Designing a minibinder for an Smr domain-containing protein

How can a small helical protein cover a surface where oily and charged side chains lie side by side? This site on an Smr domain-containing protein from a Planctomycetota bacterium posed that problem. Its helices displayed aromatic rings, alanines and a proline among lysine, arginine and glutamate. Burying nonpolar surface is generally favorable, but taking water away from a charge is costly unless a partner replaces it.

Target sequence: MARGKQDRPWEAQLRVDLHGKNRETAIWATKQAVFDARRRGFTRLEVIVGRGLGTQDGKAILKPVVEKWLHGPEARAAGVRDAQPGPGGGTFRVSVTPPERTVGGS

Starting binder: QNGLPISEYEAFNIAFMLAGLKAKNKGLSYKELKRLARRMLEKKGYSRSQMRAAARIYRQFAVAPEEKRILRLLAEVAQ

Backbone model:
Amino acid sequence: MARGKQDRPWEAQLRVDLHGKNRETAIWATKQAVFDARRRGFTRLEVIVGRGLGTQDGKAILKPVVEKWLHGPEARAAGVRDAQPGPGGGTFRVSVTPPERTVGGS
Amino acid sequence: QNGLPISEYEAFNIAFMLAGLKAKNKGLSYKELKRLARRMLEKKGYSRSQMRAAARIYRQFAVAPEEKRILRLLAEVAQ
């Protein structure tokens, strides 16, 4: 039973829009967004890959490159715990390591 | 960080590069990996002092097991 998952829609706390960026700039922006999320204590990041400059080629180029990075070793060291396609296929929903928990009271 | 030229983002980016290097070089001994990692960072212009600063900053964020493994590598490379 996925009560918490179905009771609350996923909502981004931070978004990064990669439209119009080339491959290297898109990865750099994604890295920066993950870092920003970690620093601000955010755990839900939306990465928007879109269609690029209005062509499917731009969309195809960014989406697989960004997806590969999000599932790779660099992203794991950056604090990416999970990355799933968002609705509509133009985004990724990224889960980022939460900040250190408050004292667990023991 | 006081008097040190490494930003928080730069510390994370060093950790990213180390994770990538480790993943591309799974056949290396840990000693060989440390040597390669240090040379990579030196080629990018980082001093030993900057590597130590990066380790200190990244330590504040390293929570997950993989993050802690990368922190250990960075700290040892910085020595």

Every structure and binding outcome here came from computation, with nothing measured in a laboratory. The binder's first helix lay against the target's helices, with further contacts from its third and fourth helices and the loop between them. Each design was made from and compared with the reference, the best design so far, initially the starting binder.

The first change, A64G, removed the methyl group of a binder loop alanine that grazed target Thr97. The design ranked about level with the reference and was not kept. Gly64 had no lasting target contact, while binder Phe12 gained target Ala78 and binder Glu67 hydrogen-bonded to the backbone of target Gly79. The methyl apparently mattered little.

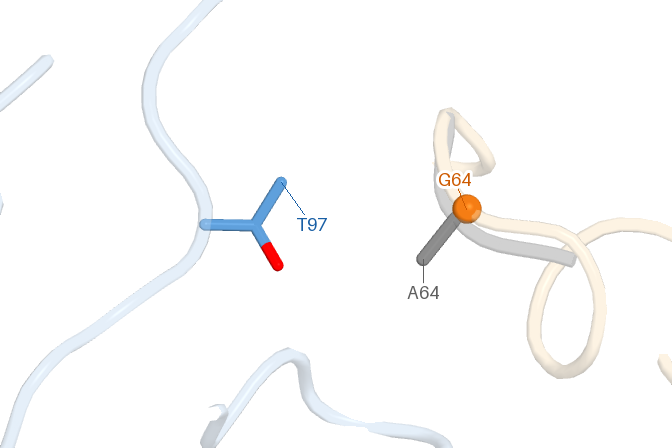
A64G is shown beside Thr97, with the old side chain gray, the new residue orange and the target blue. In every panel, a dashed line is a polar contact in that particular model; the discussion ignores those that don't recur across predictions.

Y9M and A64T came together. Binder Tyr9, on the first helix, had rested against target Lys31, Gln32 and Phe35, and Ala64 had brushed target Thr97. The pair was predicted to diminish binding. Met9 kept those partners and added target Trp28, while Thr64 remained marginal. A flexible chain may have fitted less well than a ring, though neither change was isolated.

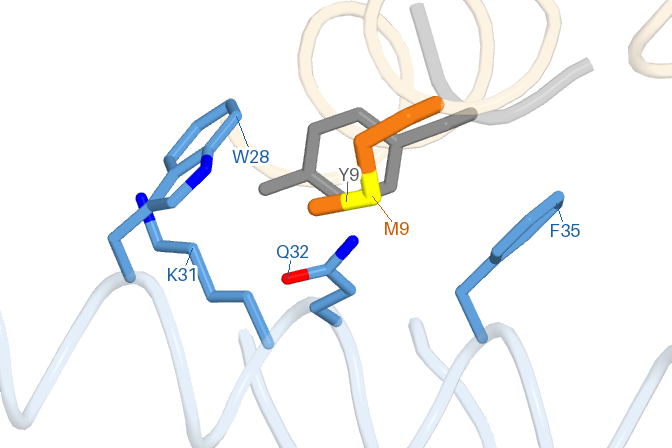
Y9M is shown with target Trp28, Lys31, Gln32 and Phe35.

Y9H replaced the same tyrosine, alongside E66R in the binder's fourth helix, where Glu66 had touched target Arg76. This design ranked far lower. It could not be placed reliably on the target, so its contacts were unknown. Histidine's polarity or repulsion between the arginines could have contributed.

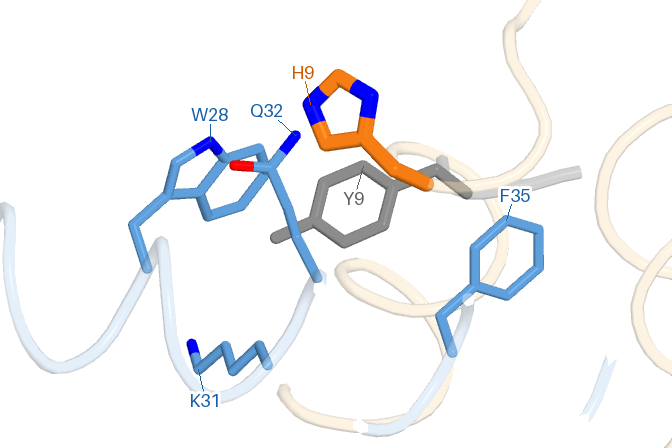
Y9H appears among target Trp28, Lys31, Gln32 and Phe35.

F12L and I70H altered binder Phe12, which lay against target Phe35 and Arg38, and the fourth helix's Ile70, which skimmed target Ala77. A large predicted loss followed. No dependable binding arrangement emerged; losing the flat ring was a plausible cause, but inseparable from the added histidine.

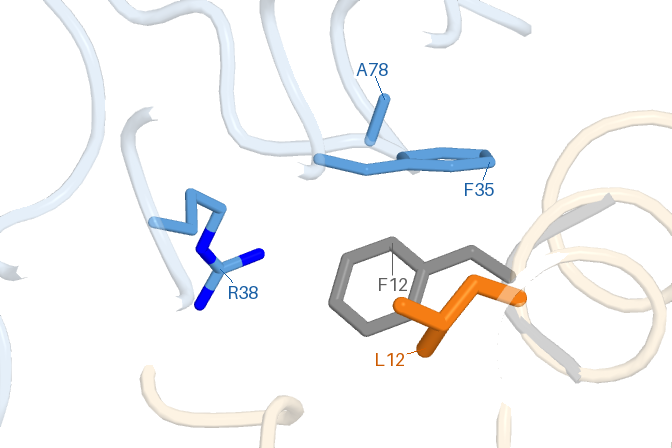
F12L is drawn with target Phe35, Arg38 and Ala78.

A19T changed a first-helix alanine facing target Pro73, and its companion V63R changed a loop valine touching target Thr97 and Glu100. The result was expected to be a much weaker binder. Its placement was uncertain, and either larger side chain might have crowded the interface.

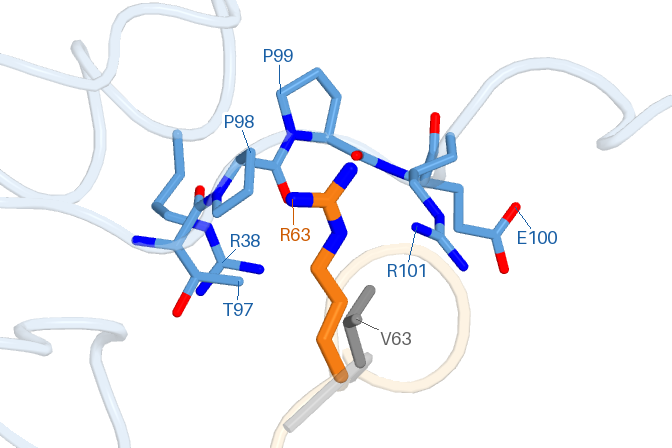
V63R is overlaid on the reference pose near target Thr97, Pro98 and Glu100.

E8L put leucine in place of binder Glu8, which had touched target Phe35 and formed a salt bridge with target Arg39. It was predicted to destabilize the complex severely. No trustworthy pose remained, suggesting that a nonpolar side chain could not stand in for the charge pair.

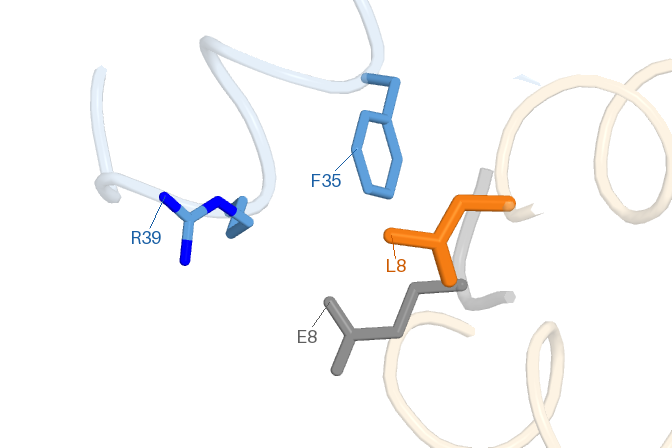
E8L is shown beside target Phe35 and Arg39.

F12H, made alone, exchanged the binder's ring against target Phe35 and Arg38 for an imidazole. The design ranked far below the reference. Its contacts could not be assigned, but a smaller, more polar ring probably made a poor cover for phenylalanine and the hydrocarbon stem of arginine.

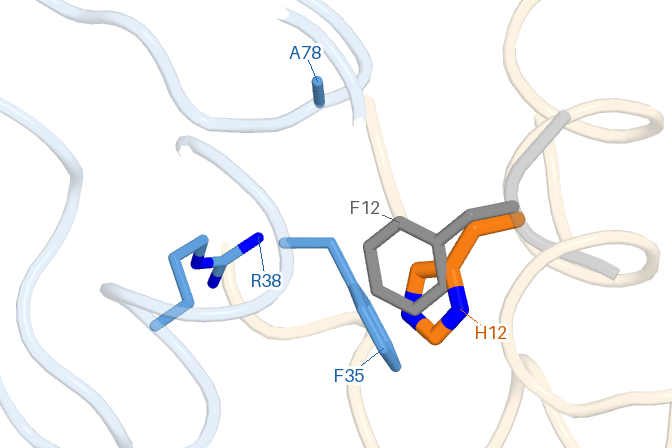
F12H appears with target Phe35, Arg38 and Ala78.

In the binder's fourth helix, E67W replaced a glutamate that had a salt bridge to target Arg38, a hydrogen bond to Thr97 and contact with Ala77. Binding was predicted to diminish sharply. The model settled on no convincing arrangement. Tryptophan could not supply the negative charge, and its bulk may also have interfered.

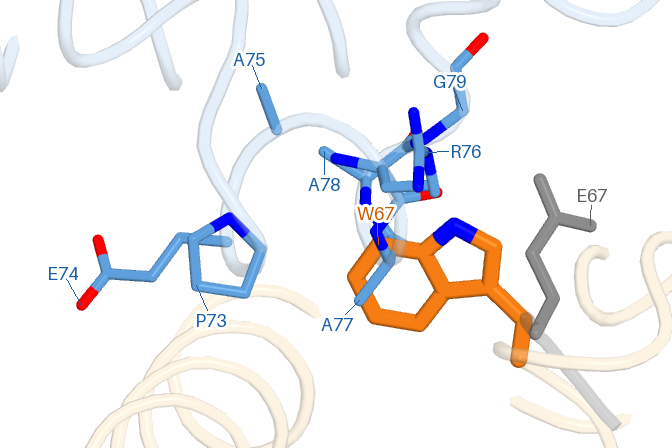
E67W is overlaid on the reference pose near target Arg76, Ala77 and Gly79.

A19Y placed an aromatic ring where the binder's alanine had met target Pro73. The predicted loss was large. With no reliable pose to inspect, the simplest inference was that the helices approached too closely here to admit tyrosine.

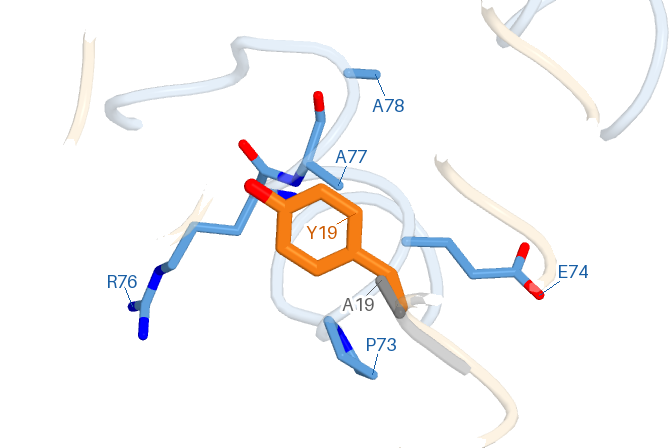
A19Y is overlaid on the reference pose beside target Pro73, Glu74 and Ala77.

E8F substituted phenylalanine for the binder glutamate adjoining target Phe35 and Arg39. This design ranked lower. Phe8 lay against both residues, but the salt bridge was gone. The broad ring perhaps compensated better than leucine had, while still falling short of a complementary charge.

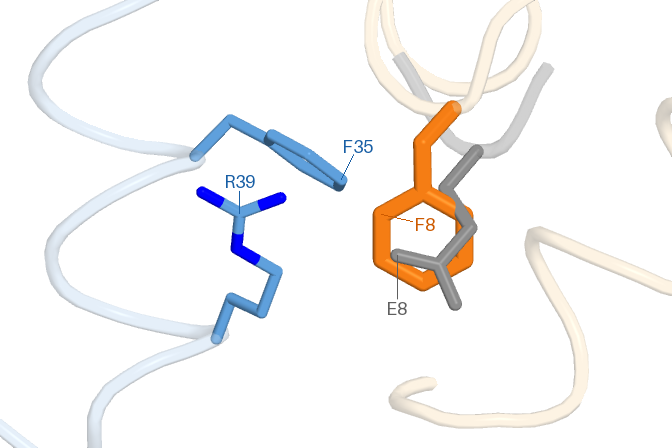
E8F is drawn with target Phe35 and Arg39.

E8Y and F12M together changed the binder residues that shared target Phe35 and met Arg39 and Arg38, respectively. They were predicted to destabilize the complex greatly. The binder's position was unresolved, and removing the charge, the Phe12 ring or both could have been responsible.

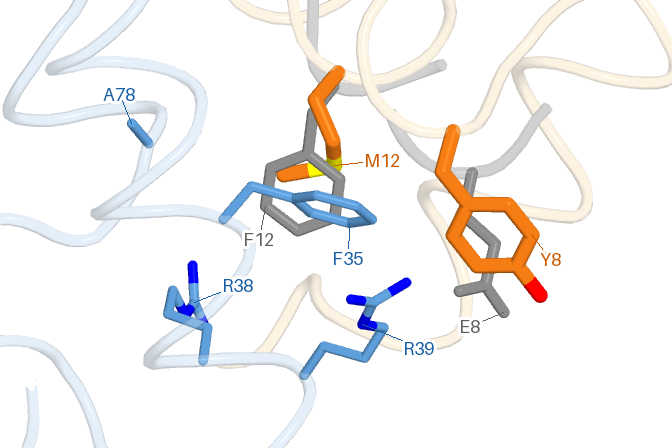
E8Y and F12M appear with target Phe35, Arg38, Arg39 and Ala78.

Y9S kept a hydroxyl group but removed the binder ring lying across target Lys31, Gln32 and Phe35. The design was expected to be a weaker binder. Ser9 hydrogen-bonded to Gln32, and binder Glu67 to the backbone of target Gly79. Such bonds compete with water, and apparently did not repay the lost packing.

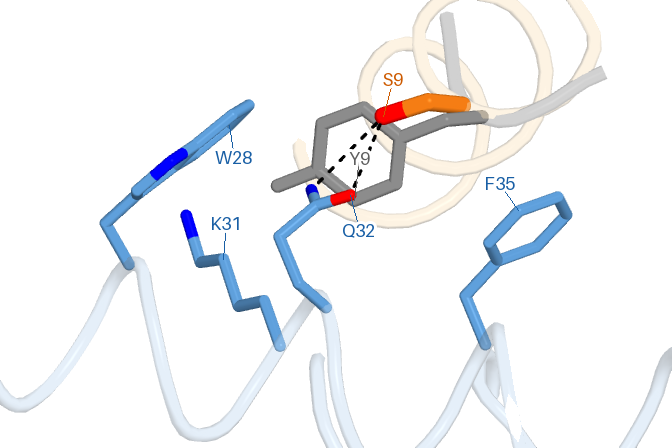
Y9S is shown among target Trp28, Lys31, Gln32 and Phe35.

A19K and A23K introduced lysines on successive turns of the binder's first helix, where both alanines had touched target Pro73. The pair ranked much lower. No credible pose was found. Crowding at position 19 would agree with the tyrosine result, although Lys23 or the added charge might also have mattered.

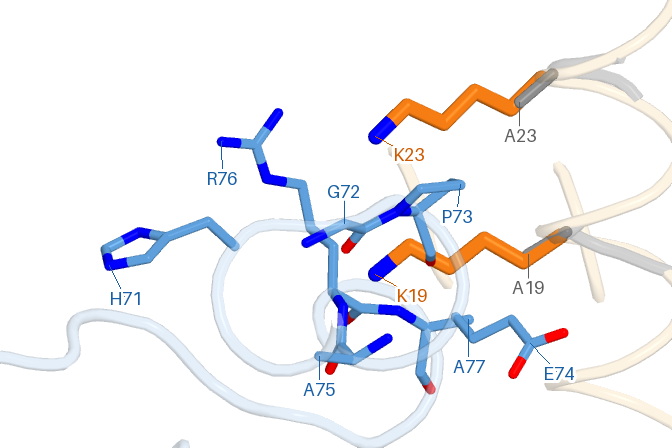
A19K and A23K are overlaid on the reference pose near target Pro73, Glu74 and Arg76.

M40L changed a methionine in the binder's second helix that had no persistent target contact. Predicted binding was essentially unchanged, and the starting binder remained the reference. Leu40 likewise stayed out of the interface. Binder Phe12 picked up target Ala78, without evident benefit.

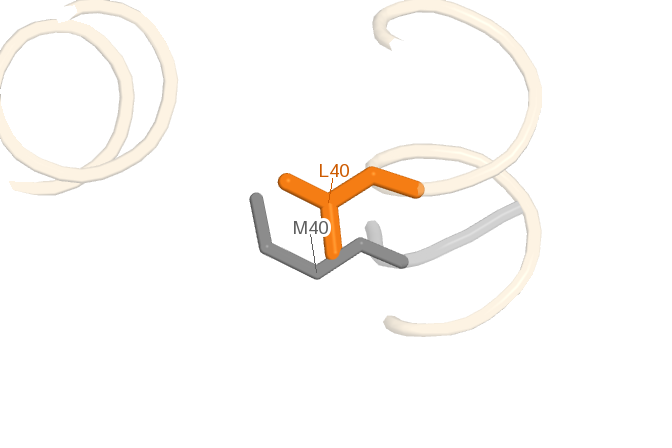
M40L is shown with no target residue near enough to draw.

Y9F removed only the hydroxyl from the binder tyrosine against target Lys31, Gln32 and Phe35. It was predicted to boost binding greatly, and this design became the reference. Phe9 retained those neighbors and added target Trp28; binder Phe12 also reached target Ala78, and binder Glu67 settled against target Thr97. Methionine had reached Trp28 too, so that contact alone seemed an insufficient explanation. More likely, phenylalanine preserved the flat ring without a polar group to accommodate.

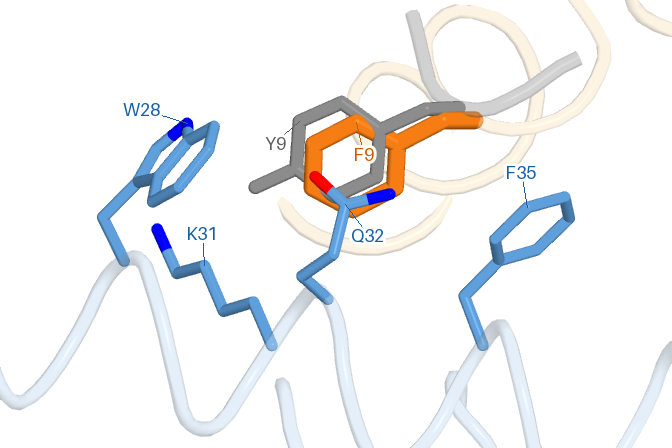
Y9F is drawn with target Trp28, Lys31, Gln32 and Phe35.

With Phe9 carried forward, N13Q and F16M altered the binder's first helix. Asn13 had grazed target Lys31, while Phe16 had lain against Lys31, Glu74 and Ala78. The design ranked higher and became the reference, with both changes kept. Gln13 only brushed target Trp28, whereas Met16 held the old partners and added target Trp69. Flexible methionine may have followed this surface more closely, but the gain could be credited only to the pair.

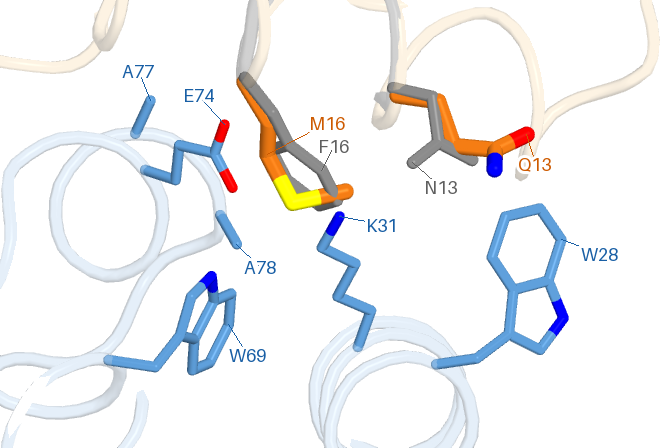
N13Q and F16M appear with target Trp28, Lys31, Trp69, Glu74 and Ala78.

F9T and M16T replaced binder Phe9, which touched target Trp28, Lys31, Gln32 and Phe35, and binder Met16, which touched target Lys31, Trp69, Glu74 and Ala78. The outcome was a predicted loss, and neither change was kept. Thr9 met only Phe35, while Thr16 met Phe35, Glu74 and Ala78. Binder Glu8 shifted its packing from Phe35 to target Arg39. The threonines were probably too short to reach the tryptophans, and their branching may also have strained the helix.

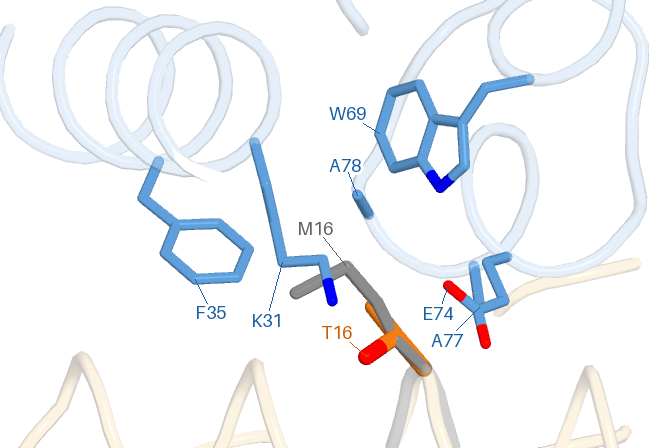
M16T is shown with target Lys31, Phe35, Trp69, Glu74 and Ala78.

The best design overall carried Y9F, N13Q and F16M. It ranked far higher than the start, with a confidently predicted interface.

Final binder: QNGLPISEFEAFQIAMMLAGLKAKNKGLSYKELKRLARRMLEKKGYSRSQMRAAARIYRQFAVAPEEKRILRLLAEVAQ

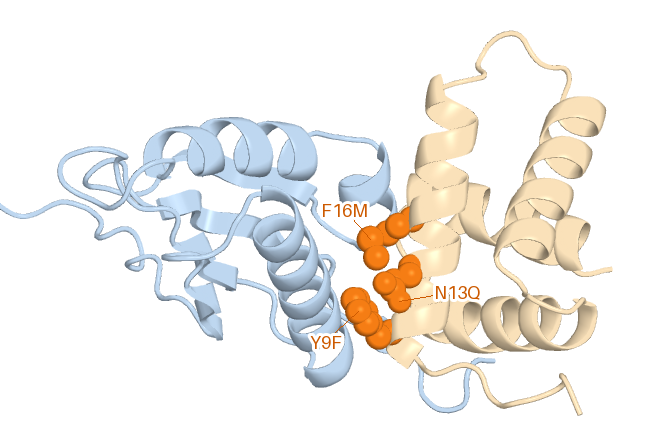
The final complex shows the target in pale blue and the binder in pale orange, with changed side chains as orange spheres.

For this target, the predictions favored a nonpolar helix face supported by acidic partners for the arginines. Phenylalanine suited binder positions 9 and 12, both against target Phe35. Methionine at 16, tested together with glutamine at 13, reached target Trp69. Small alanines suited positions 19 and 23 opposite target Pro73, with the clearer evidence at 19. Binder Glu8 and Glu67 supplied salt bridges to target Arg39 and Arg38. Binder Tyr58 hydrogen-bonded to the backbone of target Ala77, Phe61 lay against those arginines, and Val63 met target Thr97 and Glu100, though none was varied alone. The predictions argued against trading either salt bridge for nonpolar bulk, putting small or polar residues at 9 or 12, and crowding the target's proline.